# Editing a nanobody against glycine cleavage system H protein

The target is glycine cleavage system H protein from Planctomycetota: MLPQNFYYTKDHEWAAIDGDIATIGITDYAQHSLGEITYIELPSAKKHLKAHDILAVVESSKAASDVYSPLAGTVFAVNDELSSRPELMNNDCYNDGWICKIKISSPAEVKNLMTAAQYEAYLKKI

The starting binder is a nanobody of 124 residues: QVQLVESGGGLVQAGGSLTLSCVASGRTFDLANVGWFRQAPGKEREFVAAINVEFDYTNYADSVKGRFTISRDDAKNTVYLQMNSLKPEETAVYYCAATNRATDITKGKFYDYWGQGTQVTVSS

Co-folded model of the target and the binder:
């Protein structure tokens, strides 16, 4: 079930926003499309991102896929659990499967993201 | 290379308040996260609250949210935990912890430096 208070991208990333902090991960649609995730290249701490910069690379049994940042910001936390337990992105993508947290640098960009309702409608068209 | 000393523990009645202090010394300028964990007798150590010192990002365990507040005073290299509306089940040894890693602030296994702890006892 899609978290109703998250924001979403057309590339199947989510952002959970609290003040000027965003927690970022991949959606259930993305993890199903990837299959069994076996590895992630996590972003470096203090990396500066623009919206749609690559923040991580996820590898599965079927493919490798880039994960794009929904928002501009600076990485200040990464989920080190994913180095030994990448399957958390399959099994708990909206919670323990989070990838990184950023300090948002351009808050106005949030208006460019989809709400849960908009993302659900988007998923029906693809 | 970092030493942490907790203070401010003691005996308090249920509904009361305490402020814990954690003073850091040594090579403190590289610290990323400072947090508080607690351990009741016979229980696993659990996360209470933490702060990322660069961005002032704070996180709280659900059980303490709204009652506890973490804050810091950089001039004194001190992190505080204000504990209000204390409950008897919050009786525990409270530990200050710190790490220079920009990682999950809520996971004790990622903290490199630990204080010796301060006892908090909440009587009914």
């Amino acid at each position: 079930m899609l978290p109703q208070n998250f924001y979403y991208t057309k590339d199947h990333e989510w952002a959970a926003i609290d003040g000027d902090i965003a927690t970022i991960g991949i959606t259930d649609y993305a993890q199903h499309s990837l299959g069994e995730i076996t590895y992630i290249e996590l972003p470096s701490a203090k990396k500066h991102l623009k919206a749609h910069d690559i923040l991580a690379v996820v590898e599965s049994s079927k493919a490798a896929s880039d994960v794009y940042s929904p928002l501009a910001g600076t990485v200040f936390a990464v989920n080190d659990e994913l180095s030994s337990r990448p399957e958390l992105m399959n099994n708990d993508c909206y919670n323990d499967g989070w990838i990184c947290k950023i300090k948002i640098s351009s808050p106005a960009e949030v208006k460019n993201l989809m709400t849960a309702a908009q993302y659900e409608a988007y998923l029906k068209k693809i | 290379q970092v030493q942490l000393v907790e203070s401010g523990g003691g005996l308090v009645q249920a509904g009361g308040s305490l402020t814990l202090s954690c003073v850091a010394s040594g090579r403190t300028f590289d610290l990323a996260n400072v947090g508080w964990f607690r351990q009741a007798p016979g229980k696993e150590r659990e996360f209470v609250a933490a702060i990322n010192v660069e961005f002032d990002y704070t996180n709280y365990a659900d059980s303490v949210k709204g009652r506890f507040t973490i804050s810091r005073d950089d001039a004194k290299n001190t992190v505080y935990l204000q504990m209000n509306s204390l409950k008897p089940e919050e009786t525990a040894v409270y530990y200050c912890a710190a790490t220079n890693r920009a990682t999950d602030i809520t996971k004790g296994k990622f903290y490199d430096y630990w204080g010796q702890g301060t006892q908090v006892t909440v009587s009914s």

The site on the target spans strand residues Ile21, Lys46, Phe76, Ala77, Val78, Lys101 and Lys103, loop residues Ala45 and Trp98, and helical Asp80 and Glu81. The nanobody approaches it with its CDR2 and CDR3 loops. Numbering runs sequentially along each chain and follows no antibody scheme.

All structures and binding outcomes here are computed, not measured. Each candidate is made from the current lead, the best design so far, and compared with it.

## Candidate 1: D104A

Problem: Is the D104A variant predicted to retain less affinity than the current lead?

Solution: Yes, far less, so the starting design stays. Binder Asp104, in CDR3, lies against target Trp98. With alanine there, the complex cannot be modelled reliably. Removing the carboxylate may cost a useful fit or a polar group that steadies the loop.

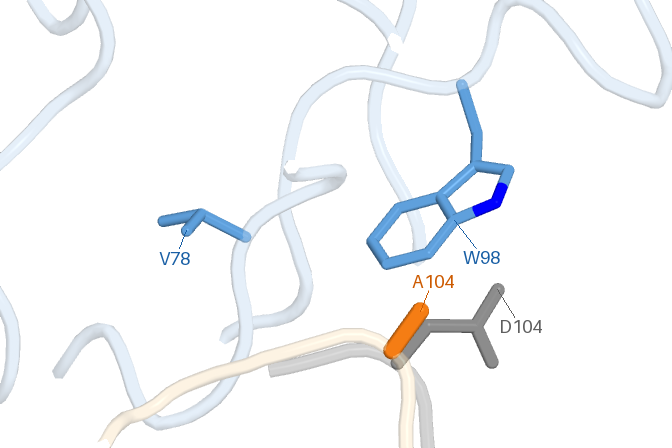
D104A near target Val78 and Trp98, with the old side chain gray, the new one orange and target residues blue. In every panel, a dashed line is a polar contact in that particular model; the description keeps to bonds found in a majority of the models.

## Candidate 2: F29D

Problem: Is predicted binding gained or reduced with F29D?

Solution: Gained, and this becomes the current lead. Binder position 29, in CDR1, makes no lasting contact with the target as either phenylalanine or aspartate. Contacts do not explain the gain; exchanging an aromatic ring for a charge may alter how the loop settles.

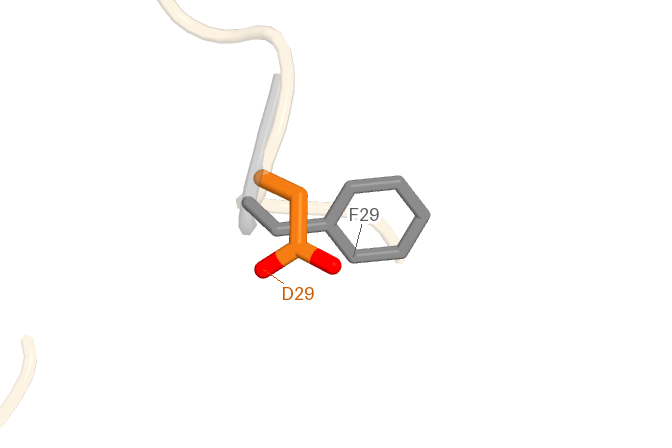
F29D, with no target residue close enough to draw.

## Candidate 3: A102T

Problem: Is A102T a good idea or a bad idea for predicted binding?

Solution: A bad idea: it drops sharply, and the edit is discarded. Binder Ala102, in CDR3, forms a backbone-to-backbone hydrogen bond with target Val78. The threonine variant has no dependable placement. Its branched side chain may hinder the close approach that this bond needs.

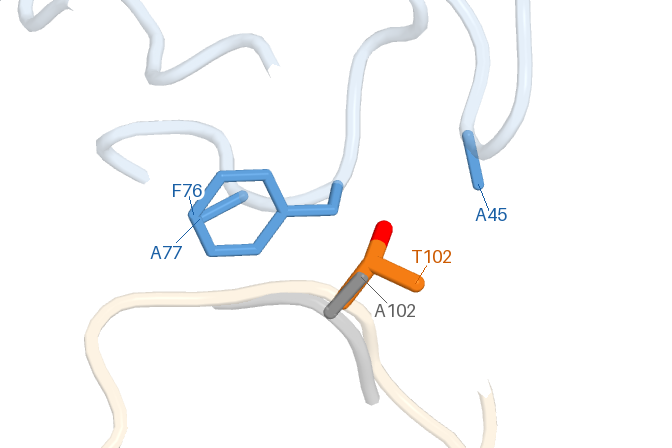
A102T near target Ala45, Phe76 and Ala77.

## Candidate 4: N52V/F55E

Problem: Should N52V/F55E be considered a gain-of-binding variant?

Solution: No, it is predicted to lose heavily, and the current lead stands. In the binder's CDR2, Asn52 rests on target Phe76, while Phe55 covers Phe76 and Lys103. The variant's position is uncertain. Glutamate seems a poor partner for an aromatic surface, but either edit could be responsible.

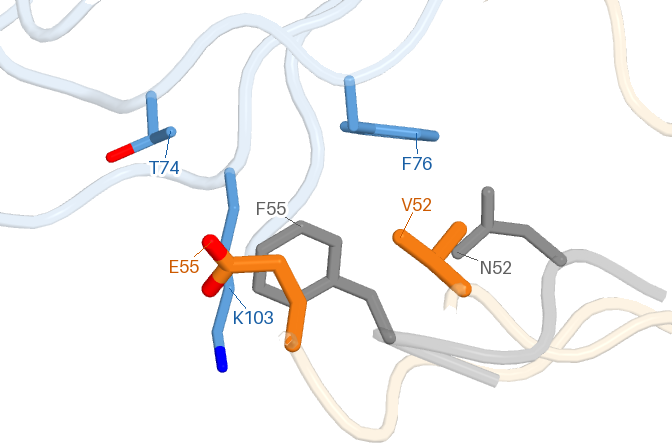
N52V/F55E near target Thr74, Phe76 and Lys103.

## Candidate 5: N52F

Problem: How does N52F alter the binder's predicted recognition of the target?

Solution: Recognition worsens greatly, so binder Asn52 stays. A ring here might in principle stack with target Phe76, which the asparagine touches, yet no credible complex emerges. The ring may be too bulky, or the polar amide may help shape CDR2.

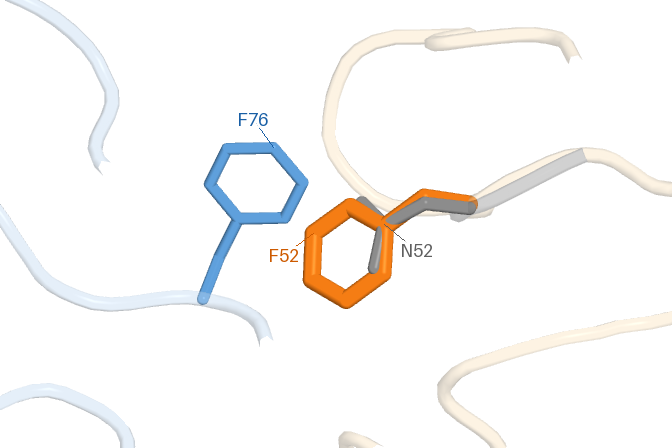
N52F laid onto the earlier design's pose, beside target Phe76.

## Candidate 6: F55W

Problem: Is the F55W variant expected to retain less affinity than the current lead?

Solution: Yes, much less, and it is set aside. Binder Phe55 sits against target Phe76 and Lys103, whereas the tryptophan variant finds no convincing position. Both residues are aromatic, so the larger ring's shape is the likelier difficulty.

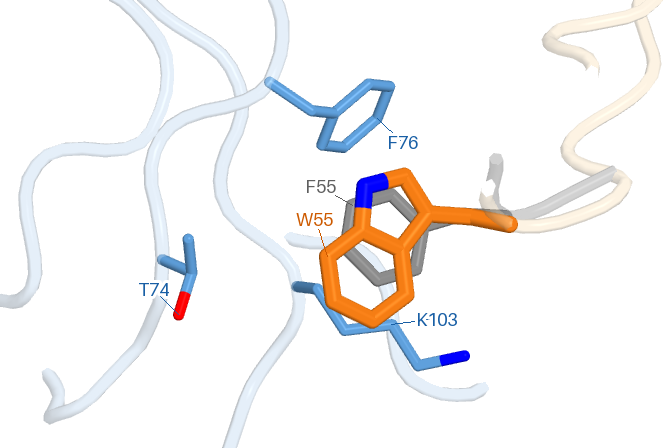
F55W near target Thr74, Phe76 and Lys103.

## Candidate 7: F55I/F110W

Problem: Is computed binding gained or reduced with F55I/F110W?

Solution: Gained, and both edits join the current lead. Binder Ile55 keeps the phenylalanine's contacts with target Phe76 and Lys103, so an aromatic ring appears unnecessary there. In CDR3, binder Phe110 lies against target Asp80 and Glu81, while Trp110 contacts only Asp80 in this model. Either side chain may fit more snugly, but neither can be credited alone.

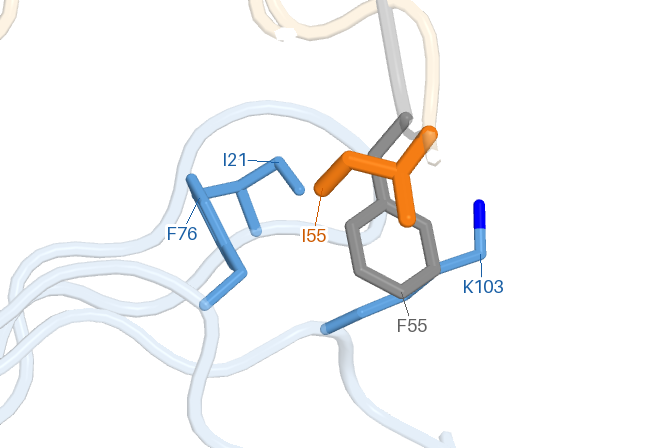
F55I near target Ile21, Phe76 and Lys103.

## Candidate 8: Y57V/D104L

Problem: Y57V/D104L: good idea or bad idea for modelled binding?

Solution: Bad idea; it falls steeply, and neither edit is kept. Binder Tyr57, in CDR2, spans target Ile21, Phe76 and Lys101, and binder Asp104 meets target Trp98. The variant cannot be placed with confidence. Valine probably lacks tyrosine's reach, though losing the aspartate could be enough by itself.

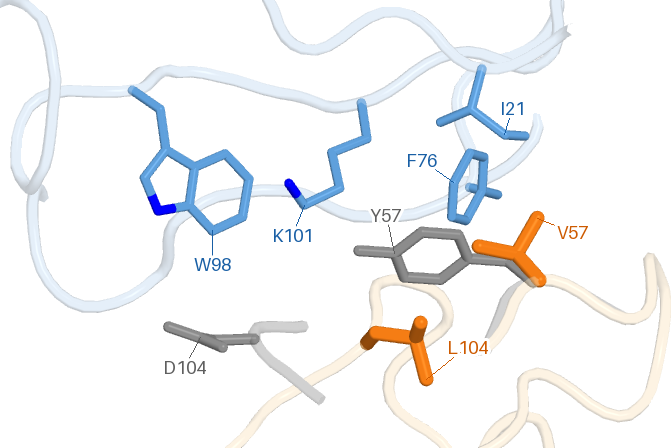
Y57V/D104L laid onto the earlier design's pose, near target Ile21, Phe76, Trp98 and Lys101.

## Candidate 9: D104M

Problem: Should D104M count as a gain-of-binding variant?

Solution: No, a large loss is predicted, and binder Asp104 remains. Flexible, hydrophobic methionine looks a natural partner for target Trp98, yet it gives no trustworthy complex. With alanine also faring badly, the position seems to need aspartate's charge or geometry.

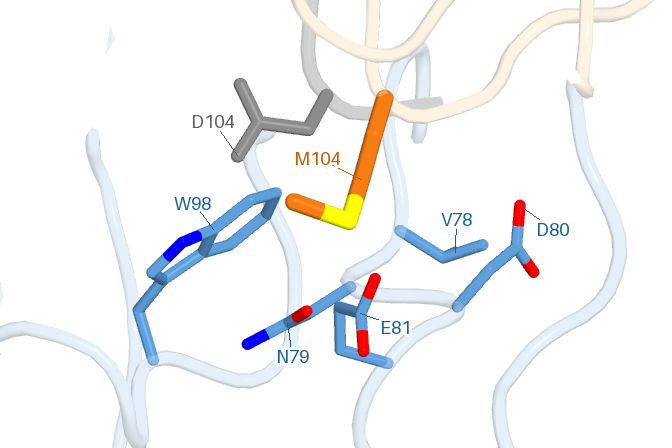
D104M near target Val78, Asn79, Asp80, Glu81 and Trp98.

## Candidate 10: N52L

Problem: How does N52L change modelled recognition of the target?

Solution: It becomes far worse, leaving the current lead in place. Binder Asn52 now only grazes target Phe76, yet the leucine variant has no reliable binding position. Leucine is close to asparagine in size, which suggests that the amide itself matters, perhaps within the loop.

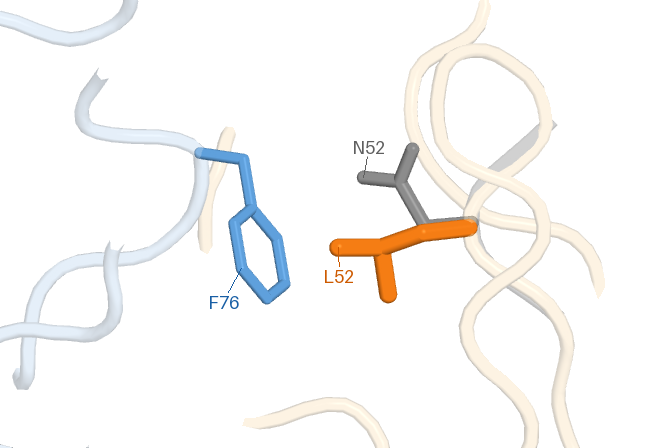
N52L laid onto the earlier design's pose, beside target Phe76.

## Candidate 11: I55W

Problem: Does the I55W variant retain less predicted affinity than the current lead?

Solution: Yes, far less, so binder Ile55 stays. Tryptophan still touches target Phe76 and Lys103, but salt bridges disappear elsewhere: binder Glu54 to target Lys46, and binder Arg101 to target Asp80. The bulky ring may shift the whole nanobody, preserving local contact at the expense of other interactions.

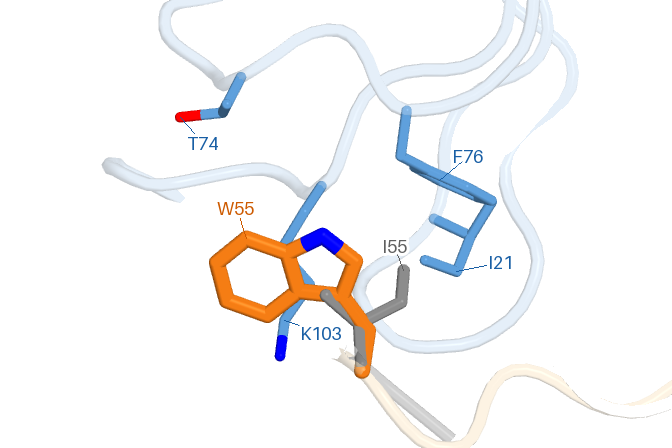
I55W near target Ile21, Thr74, Phe76 and Lys103.

## Candidate 12: N52S/Y57L

Problem: Is binding expected to be gained or reduced with N52S/Y57L?

Solution: Greatly reduced, and the pair is dropped. Binder Asn52 brushes target Phe76, and binder Tyr57 covers target Ile21, Phe76 and Lys101. The variant's placement is unresolved. Serine may not substitute for the amide, or leucine for the broad ring; the effects cannot be separated.

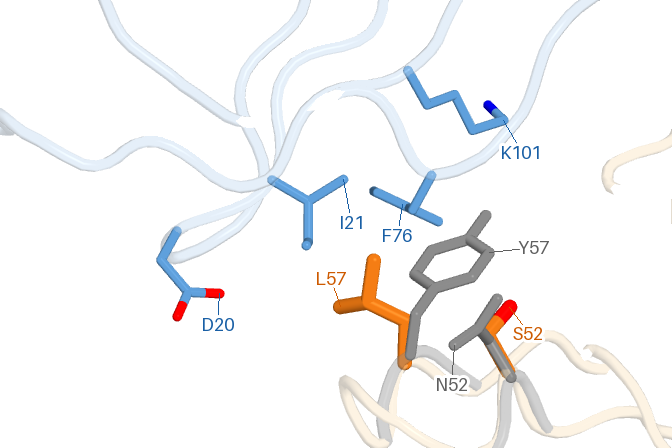
N52S/Y57L laid onto the earlier design's pose, near target Asp20, Ile21, Phe76 and Lys101.

## Candidate 13: T103S

Problem: Is T103S a good or a bad idea for computed binding?

Solution: A bad one; it declines, and the current lead holds. Binder Thr103, in CDR3, hydrogen-bonds to target Asp80. Serine only skims target Ala77, Val78 and Asp80, and binder Arg101 loses its salt bridge to Asp80. Both residues carry a hydroxyl, so threonine's methyl group probably helps orient it.

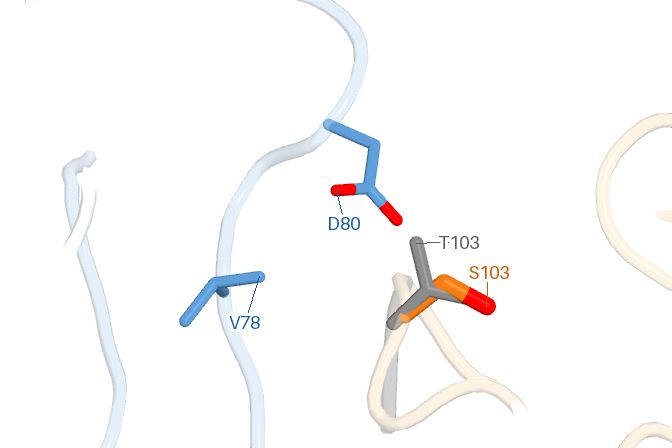
T103S near target Val78 and Asp80.

## Candidate 14: A32V

Problem: Should A32V be considered a gain-of-binding variant?

Solution: Yes, a gain is predicted, and it becomes the current lead. Neither alanine nor valine at this binder CDR1 position keeps steady contact with the target. The contacts offer no explanation, although the larger side chain might support the binding loops from within.

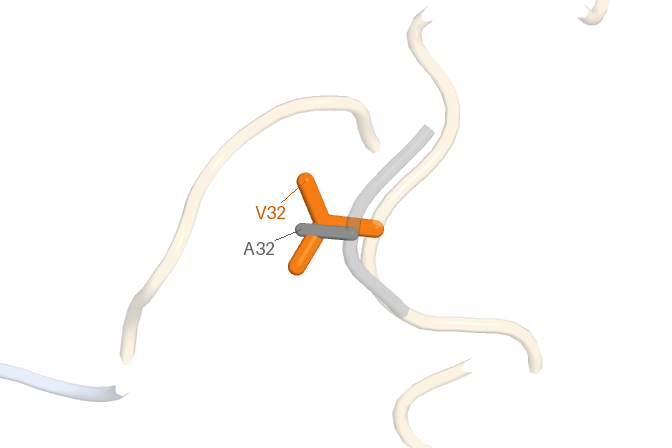
A32V, with no target residue near enough to show.

## Candidate 15: A102P

Problem: How does A102P affect the way the binder is predicted to recognise the target?

Solution: Recognition worsens, so binder Ala102 is retained. Proline keeps the backbone hydrogen bond to target Val78, presumably through its carbonyl, and adds contact with target Ala45. The contacts alone do not account for the loss. Like threonine, though less severely, proline may crowd or strain this stretch of CDR3.

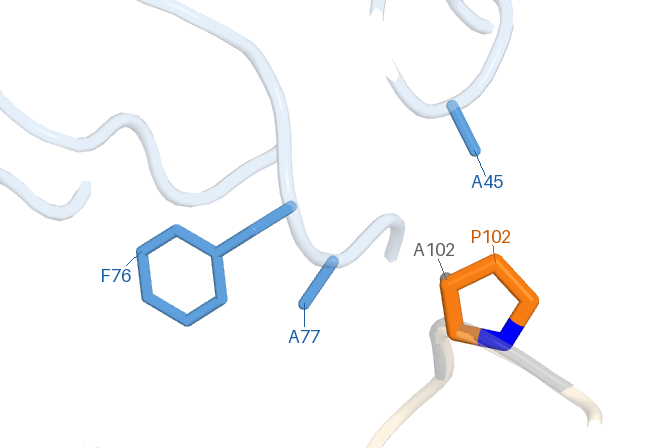
A102P near target Ala45, Phe76 and Ala77.

## Candidate 16: I55L

Problem: Is the I55L variant predicted to retain less affinity than the current lead?

Solution: Yes, much less, and it is not carried forward. Binder Ile55 nestles against target Phe76 and Lys103, but its isomer leucine yields no dependable model. Since phenylalanine is tolerated and tryptophan is not, exact shape seems to matter more than hydrophobicity or size alone.

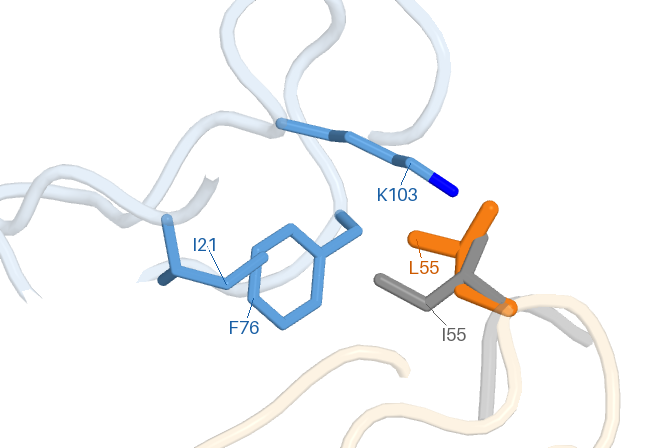
I55L near target Ile21, Phe76 and Lys103.

## Candidate 17: N52Y

Problem: Is modelled binding gained or reduced with N52Y?

Solution: Sharply reduced, so the current lead is unchanged. Binder Tyr52 presses against target Phe76 and Ala77, where asparagine only grazes Phe76. The added contact does not explain the loss. As with the other replacements here, the variant may lack asparagine's support for the loop.

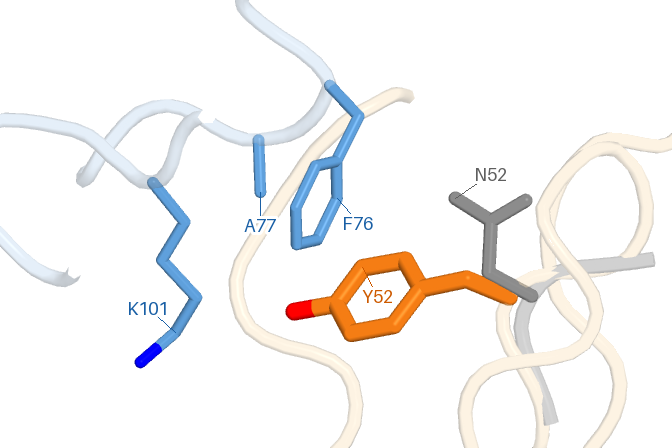
N52Y near target Phe76, Ala77 and Lys101.

## The best design

The best design is candidate 14, which carries F29D/A32V/F55I/F110W: QVQLVESGGGLVQAGGSLTLSCVASGRTDDLVNVGWFRQAPGKEREFVAAINVEIDYTNYADSVKGRFTISRDDAKNTVYLQMNSLKPEETAVYYCAATNRATDITKGKWYDYWGQGTQVTVSS

It is predicted to bind far better than the starting design, and its interface is modelled with confidence.

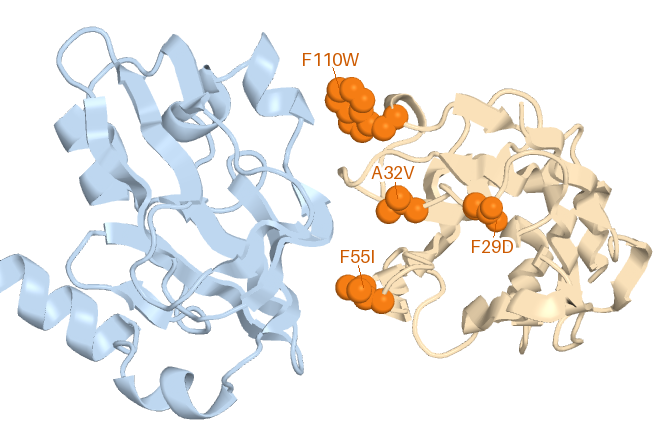
The whole final complex, with the target pale blue, the binder pale orange and side chains that differ from the start as orange spheres.

## What this target wants from a binder

In CDR2, the predictions favor a closely fitted cover for target Phe76. Binder Ile55 meets Phe76 and Lys103, and binder Tyr57 meets Ile21 and Phe76, while binder Glu54 supplies an acid for target Lys46. They favor keeping binder Asn52 despite its slight contact. Tyr57 also looks worth keeping, although it is only ever replaced alongside another edit.

In CDR3, they favor small Ala102 for backbone pairing with target Val78, Thr103 for hydrogen bonds to target Asp80 and the Val78 backbone, and Asp104 against target Trp98. Binder Lys109 offers a positive charge to target Glu81, and binder Trp110 lays a ring across target Asp80 and Glu81 in the final model. The benefit of Trp110 cannot be separated from that of Ile55. Away from the interface, the predictions favor binder Asp29 and Val32.

On the binder, they argue against hydrophobic or aromatic replacements at 52, leucine or tryptophan at 55, threonine or proline at 102, serine at 103, and alanine or methionine at 104. They favor precise fit over extra contact.